The target is a reverse transcriptase-like protein from Lacticaseibacillus.

Target sequence: MLKLYTDAATKGNPGPSAAGLLIVDGAHTVERGLALGNMDNHSAEFAAAIAGLKLLVQLGYAGQNVTLISDSQVLIDALGNGYSKHHPAALDQLQTLADAFPMLIPTWQNDHRNKGAHTLALRKLAEIEREDG

Starting minibinder: MSAAARRTFDLGEALAEELIRRGVEKASAESALAFIREHKNNPERYSDAELDEAADIVIVQFKMIRRRHRKASGGGSAEAREVERLLEDFFAQV

Here is the predicted structure of the unmutated complex.
Amino acid sequence: MLKLYTDAATKGNPGPSAAGLLIVDGAHTVERGLALGNMDNHSAEFAAAIAGLKLLVQLGYAGQNVTLISDSQVLIDALGNGYSKHHPAALDQLQTLADAFPMLIPTWQNDHRNKGAHTLALRKLAEIEREDG
Amino acid sequence: MSAAARRTFDLGEALAEELIRRGVEKASAESALAFIREHKNNPERYSDAELDEAADIVIVQFKMIRRRHRKASGGGSAEAREVERLLEDFFAQV
């Protein structure tokens, strides 16, 4: 099954944020880092997941089953419950993007198991800070 | 396998089969059915914790199917109301 790892890094809370996206398709991997702008840490995790699902569609993975892996319990709970008190618009966007995939499995893993995406997010955040400073 | 996970797999299998027969969210219902059957028919491949998690995943998938169905149908027809009832009966039992 196709795996999408997402993580976000934010300097401060709120502050400049970046996403790390790792797609694992058997032996094939795709790695991306991207700027998210300024937001709080929980909002950044939702934005990273949104960016990850968009990237899957862009790469032609629509129609496949996907495991979405994150260390954000807020994100994974929202997807599992179908409800978010504080991030309803982001959840709605995730659910709409999920329509491209017959099955989307939200999975929580601790930060030690999400190191690839975390490293990509930190690298992008460091790049953003160098360009600004 | 816990009794709760077994119940979710049995009810989910029946619901997925009914959705497929009705042509409702067919690709998603087929994916859910395959996932259910893998865990239901091969429980020795998984820990009890993994089977409980798989049962929770089944529930999440039918929540996503309900959302897609509501969006696609607009919710007013007799057929749409019957599909909604089938989904709500499932959620009430798991």
């Amino acid at each position: 099954m196709l795996k999408l790892y997402t993580d976000a890094a934010t300097k401060g809370n709120p502050g400049p944020s970046a996403a790390g996206l790792l797609i694992v398709d058997g032996a094939h991997t795709v790695e991306r880092g991207l700027a998210l702008g300024n937001m709080d840490n929980h909002s950044a995790e939702f934005a990273a997941a949104i960016a990850g699902l968009k990237l899957l569609v862009q790469l032609g993975y629509a129609g496949q089953n996907v495991t979405l892996i994150s260390d954000s319990q807020v994100l994974i709970d929202a997807l599992g419950n179908g409800y978010s008190k504080h991030h309803p618009a982001a959840l709605d966007q995730l659910q709409t993007l999920a329509d491209a995939f017959p099955m989307l499995i939200p999975t929580w893993q601790n930060d030690h198991r999400n190191k690839g995406a975390h490293t990509l997010a930190l690298r992008k955040l460091a790049e953003i800070e160098r360009e600004d400073g | 396998m816990s009794a709760a996970a077994r119940r979710t797999f049995d009810l989910g299998e029946a619901l997925a089969e009914e959705l497929i027969r009705r042509g409702v969210e067919k690709a998603s219902a087929e994916s859910a059915l395959a996932f259910i059957r893998e865990h239901k028919n091969n429980p020795e491949r998984y820990s009890d914790a993994e089977l409980d998690e798989a049962a929770d995943i089944v529930i999440v998938q039918f929540k996503m199917i309900r959302r897609r169905h509501r969006k696609a149908s607009g919710g007013g027809s007799a057929e749409a109301r019957e599909v909604e009832r089938l989904l709500e009966d499932f959620f009430a039992q798991v």

Every structure and effect described here comes from a computer prediction, not a measurement.

## Variant 1: I57V, R68E

Binder I57 rested against target I105, while binder R68 formed a salt bridge with target D99 and hydrogen bonds to the backbone of A98 and F101. Mutating both ranked far lower than the starting design and gave no reliable binding pose. Glutamate probably repels D99, though the smaller valine may share the blame.

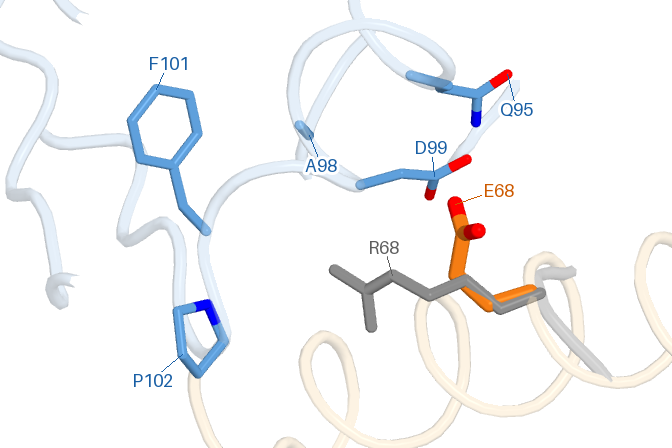
R68E overlaid on the earlier pose near target A98, D99 and F101, with the old side chain gray, the new one orange and target residues blue. In every panel, a dashed line is a polar contact in that particular model; the text follows the consensus of the predictions, so the two can differ.

## Variant 2: I57F, R68Y, K71Y

Aromatic rings replaced the same two residues and K71, which also paired with target D99. The calculation strongly disfavored this variant and could not place it with confidence. Losing both positive partners of D99 is one plausible cause.

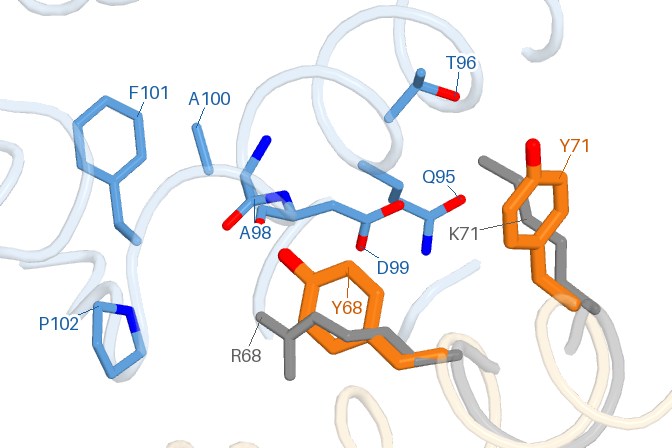
R68Y and K71Y overlaid on the earlier pose near target T96, D99 and F101.

## Variant 3: S28W

S28, in the binder's second helix, hydrogen-bonded to the backbone of target P102. Tryptophan was predicted to diminish binding sharply. No dependable pose emerged, perhaps because the large ring cannot fit where serine approached the backbone.

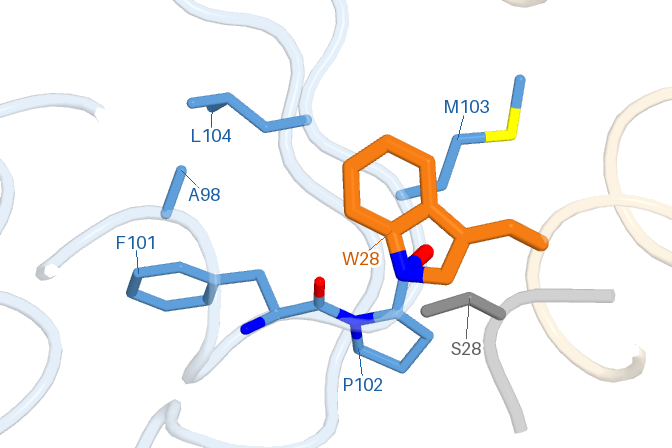
S28W beside target F101, P102 and M103.

## Variant 4: S31Y

One turn along, binder S31 hydrogen-bonded to target N65 and touched M103. Tyrosine here ranked much lower, leaving the binder's placement uncertain. It retains a hydroxyl, but on a rigid ring that probably reaches too far.

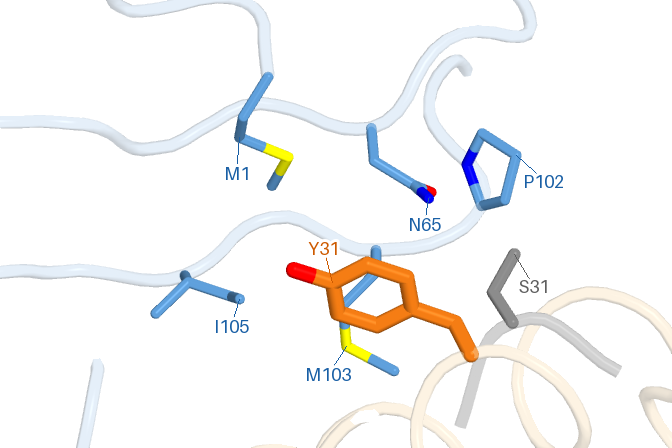
S31Y near target N65, P102 and M103.

## Variant 5: S73T

S73, in the binder's third helix, had no consistent contact with the target. Threonine was predicted to be helpful, and this became the best design so far. T73 made no steady contact either. Binder R67 gained a hydrogen bond to the backbone of target Q95, but the contacts do not show why.

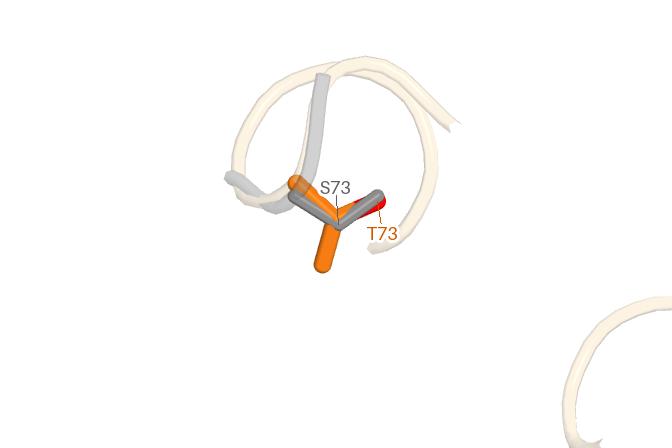
S73T, with no target residue close enough to draw.

## Variant 6: F62M, K63R, M64F

In the binder's third helix, F62 had no regular target contact, K63 grazed target G80 and N81, and M64 lay against L104 and P106. Mutating all three was predicted to boost binding, and they were carried forward with S73T.

R63 now hydrogen-bonded to the backbone of target G80, F64 leaned on L104, and M62 stayed out of contact, while binder R67 lost a hydrogen bond to Q95. Arginine's reach and phenylalanine's broad nonpolar face could both help, but neither can be credited alone.

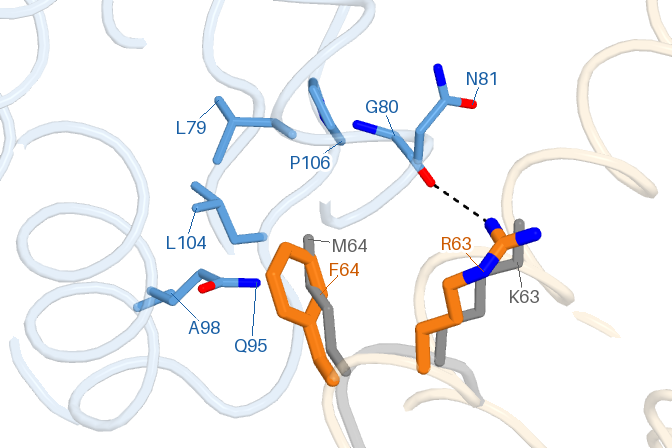
K63R and M64F near target G80, N81, L104 and P106.

## Variant 7: S28I, A32I, R68Q

Binder S28 touched target P102 and bonded to its backbone, A32 brushed M103, and R68 paired with D99. Their replacements ranked far below the best design so far, with no trustworthy pose. Isoleucine lacks serine's hydroxyl and glutamine lacks arginine's charge, so two polar anchors were probably lost together.

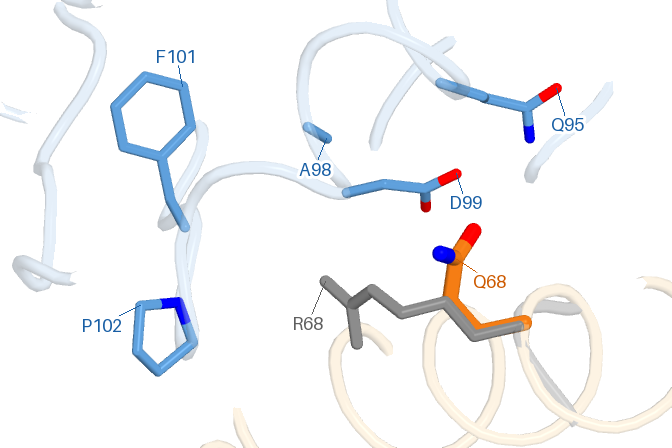
R68Q overlaid on the earlier pose near target A98, D99 and F101.

## Variant 8: R63V, R67Q

Binder R63 bonded to the backbone of target G80. R67 formed salt bridges with D92 and D99 and hydrogen bonds with Q95 and T96. Replacing both arginines was predicted to be very harmful, and no clear pose remained. Valine's side chain cannot hydrogen-bond, and neutral glutamine likely suits the acidic target helix less well.

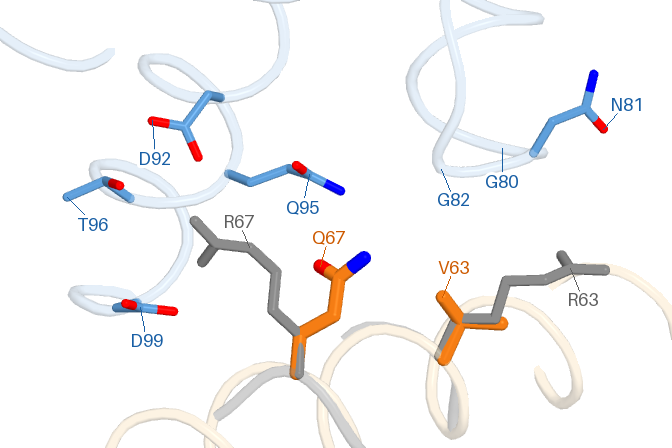
R63V and R67Q overlaid on the earlier pose near target G80, D92, Q95 and D99.

## Variant 9: V60A

Binder V60 sat against target G80 and P106. Trimming it to alanine greatly diminished predicted binding. A60 touched I105 instead, and although binder Q61 and F64 gained contacts, S31 and F35 lost their packing against target M103, as did S28 against P102. Valine's bulk may keep both helices properly seated.

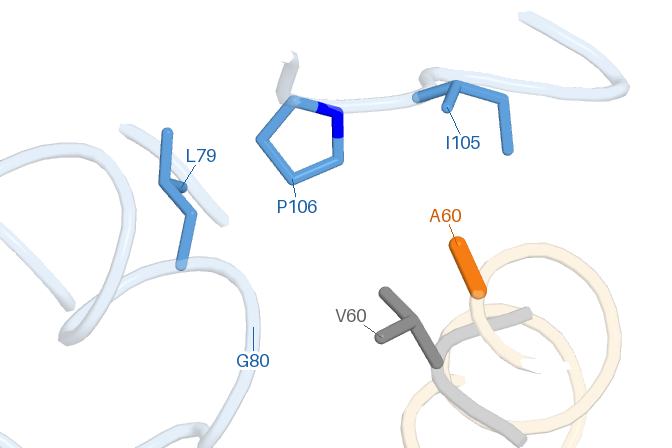
V60A among target G80, I105 and P106.

## Variant 10: Q61Y

Binder Q61 lay along target M103 and hydrogen-bonded to the backbone of L104. Tyrosine was heavily disfavored by the calculation, which found no convincing pose. A slim amide can bond to an exposed strand edge in a way that a bulky ring probably cannot.

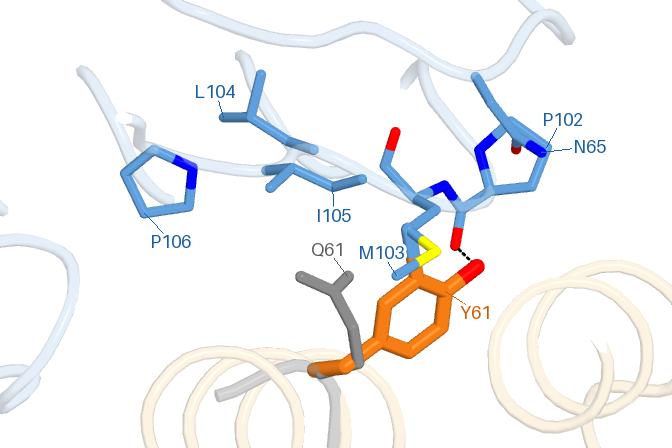
Q61Y alongside target M103, L104 and I105.

## Variant 11: F35L, F64L

Binder F35 and F64 rested on target M103 and L104, respectively. With leucine at both positions, the design ranked far lower. L35 only skimmed M103, L64 touched Q95 and A98 instead of L104, and binder R67 gained a bond to the backbone of D92. The smaller side chains may cover the hydrophobic strand too thinly.

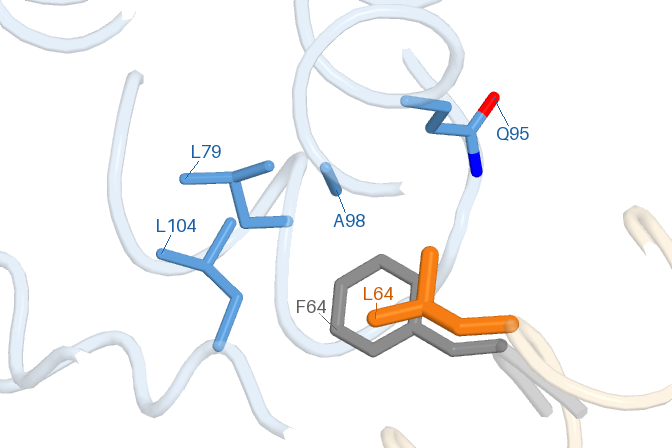
F64L near target Q95, A98 and L104.

## Variant 12: R63Q, K71N

Binder R63 held the backbone of target G80, and K71 paired with D99. Swapping both for neutral amides was predicted to weaken binding substantially. Q63 and N71 made only glancing contacts, and binder R67 lost its bonds to D99 and the Q95 backbone. Reduced reach and charge may both have mattered.

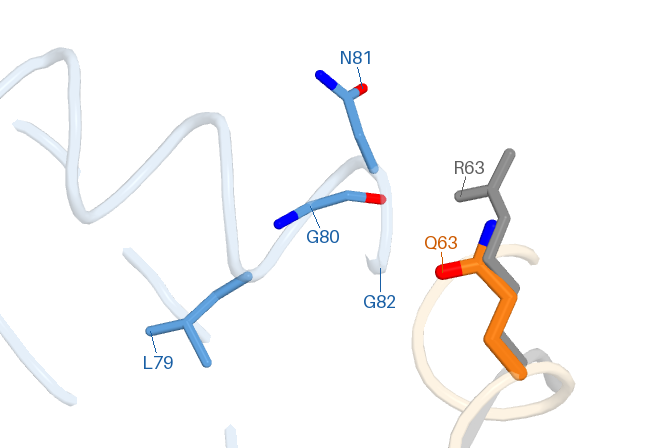
R63Q beside target L79, G80, N81 and G82.

## Variant 13: R63F

This time R63, the binder's link to the backbone of target G80, was mutated alone. The variant ranked much lower and had no reliable pose. Phenylalanine offers bulk without charge or a hydrogen bond donor, suggesting that this spot needs arginine's polar tip.

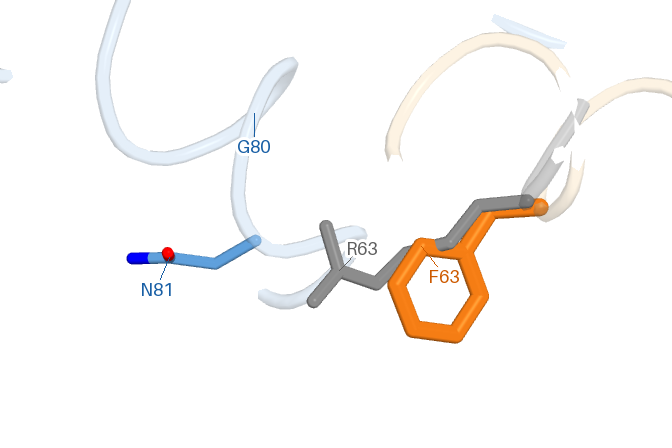
R63F next to target G80 and N81.

## Variant 14: A32L, H69N

Binder A32 only just reached target M103, and H69 had no lasting target contact. The calculation favored this pair of mutations, which joined the best design so far.

L32 now nestled against M103, while N69 remained out of contact. Binder F64 added contacts with target Q95 and A98, though R67 lost its salt bridge to D99. Better hydrophobic coverage of M103 is an appealing explanation, but A32L was not tested alone.

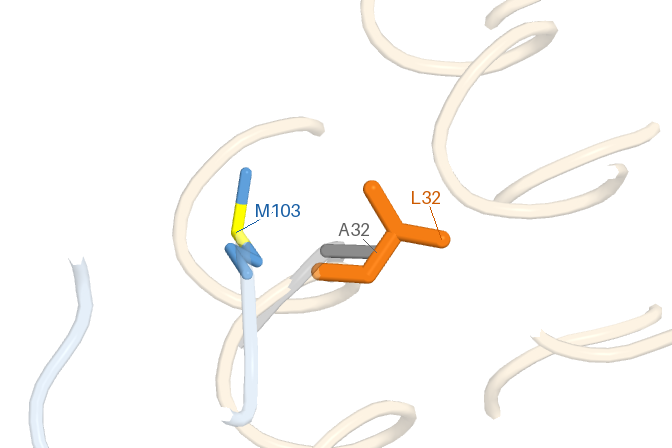
A32L beside target M103.

## Variant 15: S28N, F64Y, K71F

Binder S28 bonded to the backbone of target P102, F64 touched Q95, A98 and L104, and K71 by now only grazed T96 and D99. The triple mutation was predicted to be highly harmful.

The pose shifted: N28 lost steady contact, Y64 moved to target G80, and F71 brushed Y83. Binder S31 traded its bond to N65 for one to the P102 backbone. Tyrosine's hydroxyl may not suit the largely nonpolar site, although any of the three could have driven the shift.

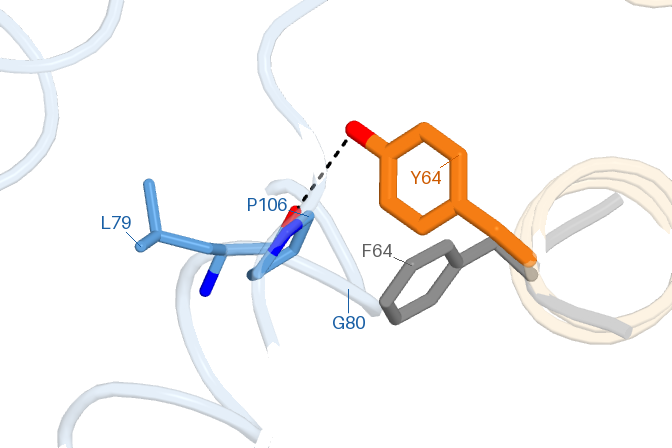
F64Y near target L79, G80 and P106, with the old binder overlaid on the new pose.

## Variant 16: S31Q

Binder S31 still bonded to target N65 and touched M103. Glutamine was predicted to be harmless but no improvement, so serine stayed. Q31 kept the hydrogen bond and lay against N65, P102 and M103, while binder L32 lost its M103 contact. A flexible polar side chain apparently fits where tyrosine did not.

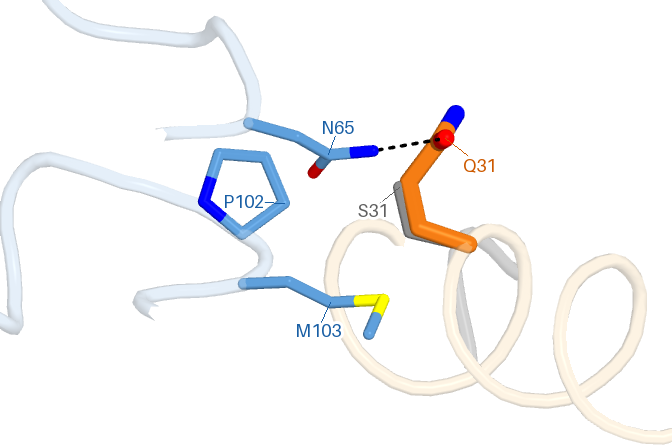
S31Q among target N65, P102 and M103.

## Variant 17: S31V, L32H

Both S31 and L32 of the binder touched target M103, with S31 also bonding to N65. Mutating them together ranked far lower. Both new residues still met M103, and V31 also touched P102, but the N65 bond was gone and binder A27 lost contact with P102. The missing bond, or a more polar histidine against methionine, could account for the drop.

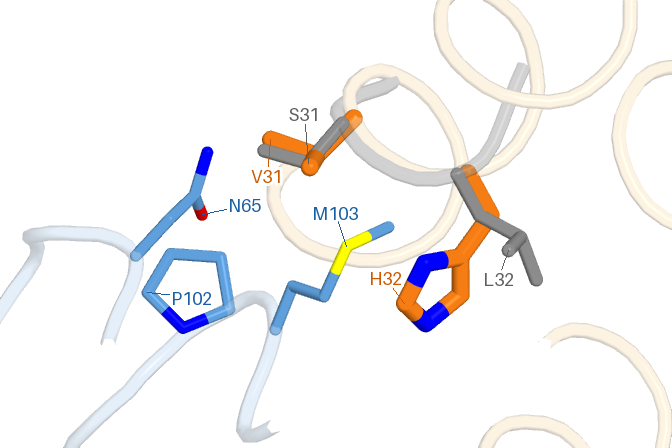
S31V and L32H near target N65, P102 and M103.

## Variant 18: D10E, D56E, V60I

Binder D10 and D56 had no stable target contacts, whereas V60 touched target G80 and P106. These conservative mutations left the ranking essentially unchanged and were not kept. The glutamates stayed out of contact and I60 retained valine's partners, though binder A27 and L32 lost their packing against the target. Position 60 seems to tolerate one extra carbon.

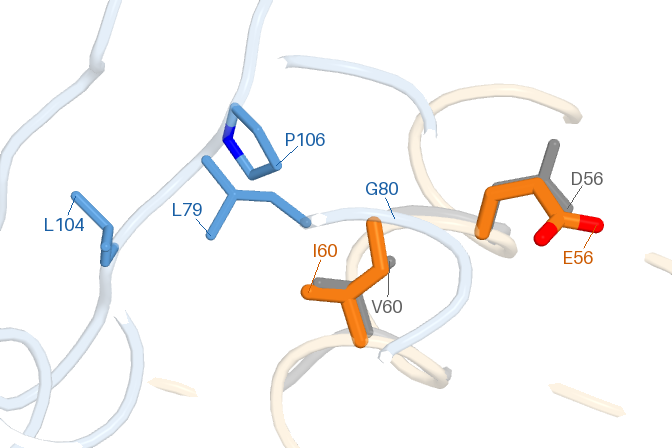
V60I and D56E near target G80, L104 and P106.

## Variant 19: V60F, N69F

Phenylalanine replaced binder V60, beside target G80 and P106, and N69, which had no steady contact. The calculation strongly disfavored the result. F60 added target L79 to its contacts, F69 found no partner, and binder R68 gained a bond to the F101 backbone, but F64 lost L104. The ring at 60 may have crowded its neighbor, though N69F could also have contributed.

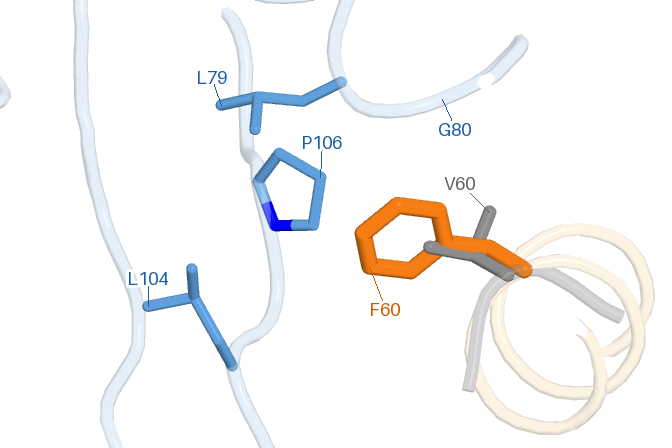
V60F among target L79, G80, L104 and P106.

## What the target wants

The best design overall was variant 14, carrying A32L, F62M, K63R, M64F, H69N and S73T. It ranked far above the start, with a confidently predicted interface.

Final sequence: MSAAARRTFDLGEALAEELIRRGVEKASAESLLAFIREHKNNPERYSDAELDEAADIVIVQMRFIRRRNRKATGGGSAEAREVERLLEDFFAQV

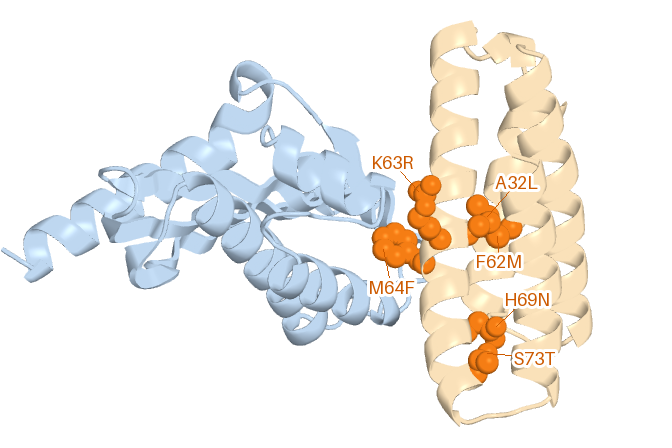
The final complex, with the target pale blue, the binder pale orange and the mutated side chains as orange spheres.

The predictions favor a hydrophobic core over the target's strand: binder L32 and F35 on M103, I57 on I105, and F64 across L104, Q95 and A98. Against target G80 and P106, binder position 60 appears to need valine or isoleucine, with alanine too small and phenylalanine possibly too large.

Around that core, they favor well-placed hydrogen bonds: binder S28 to the backbone of target P102, serine or glutamine at 31 to N65, Q61 to the L104 backbone, and R63 to the G80 backbone. The acidic target helix appears to want positive charge, supplied by binder R67 at D92 and R68 at D99, though these two were only mutated alongside other residues.

The calculations argue against aromatic rings at binder positions 28, 31, 61 and 63, against removing positive charge opposite target D92 and D99, and against shrinking the side chains that cover the strand.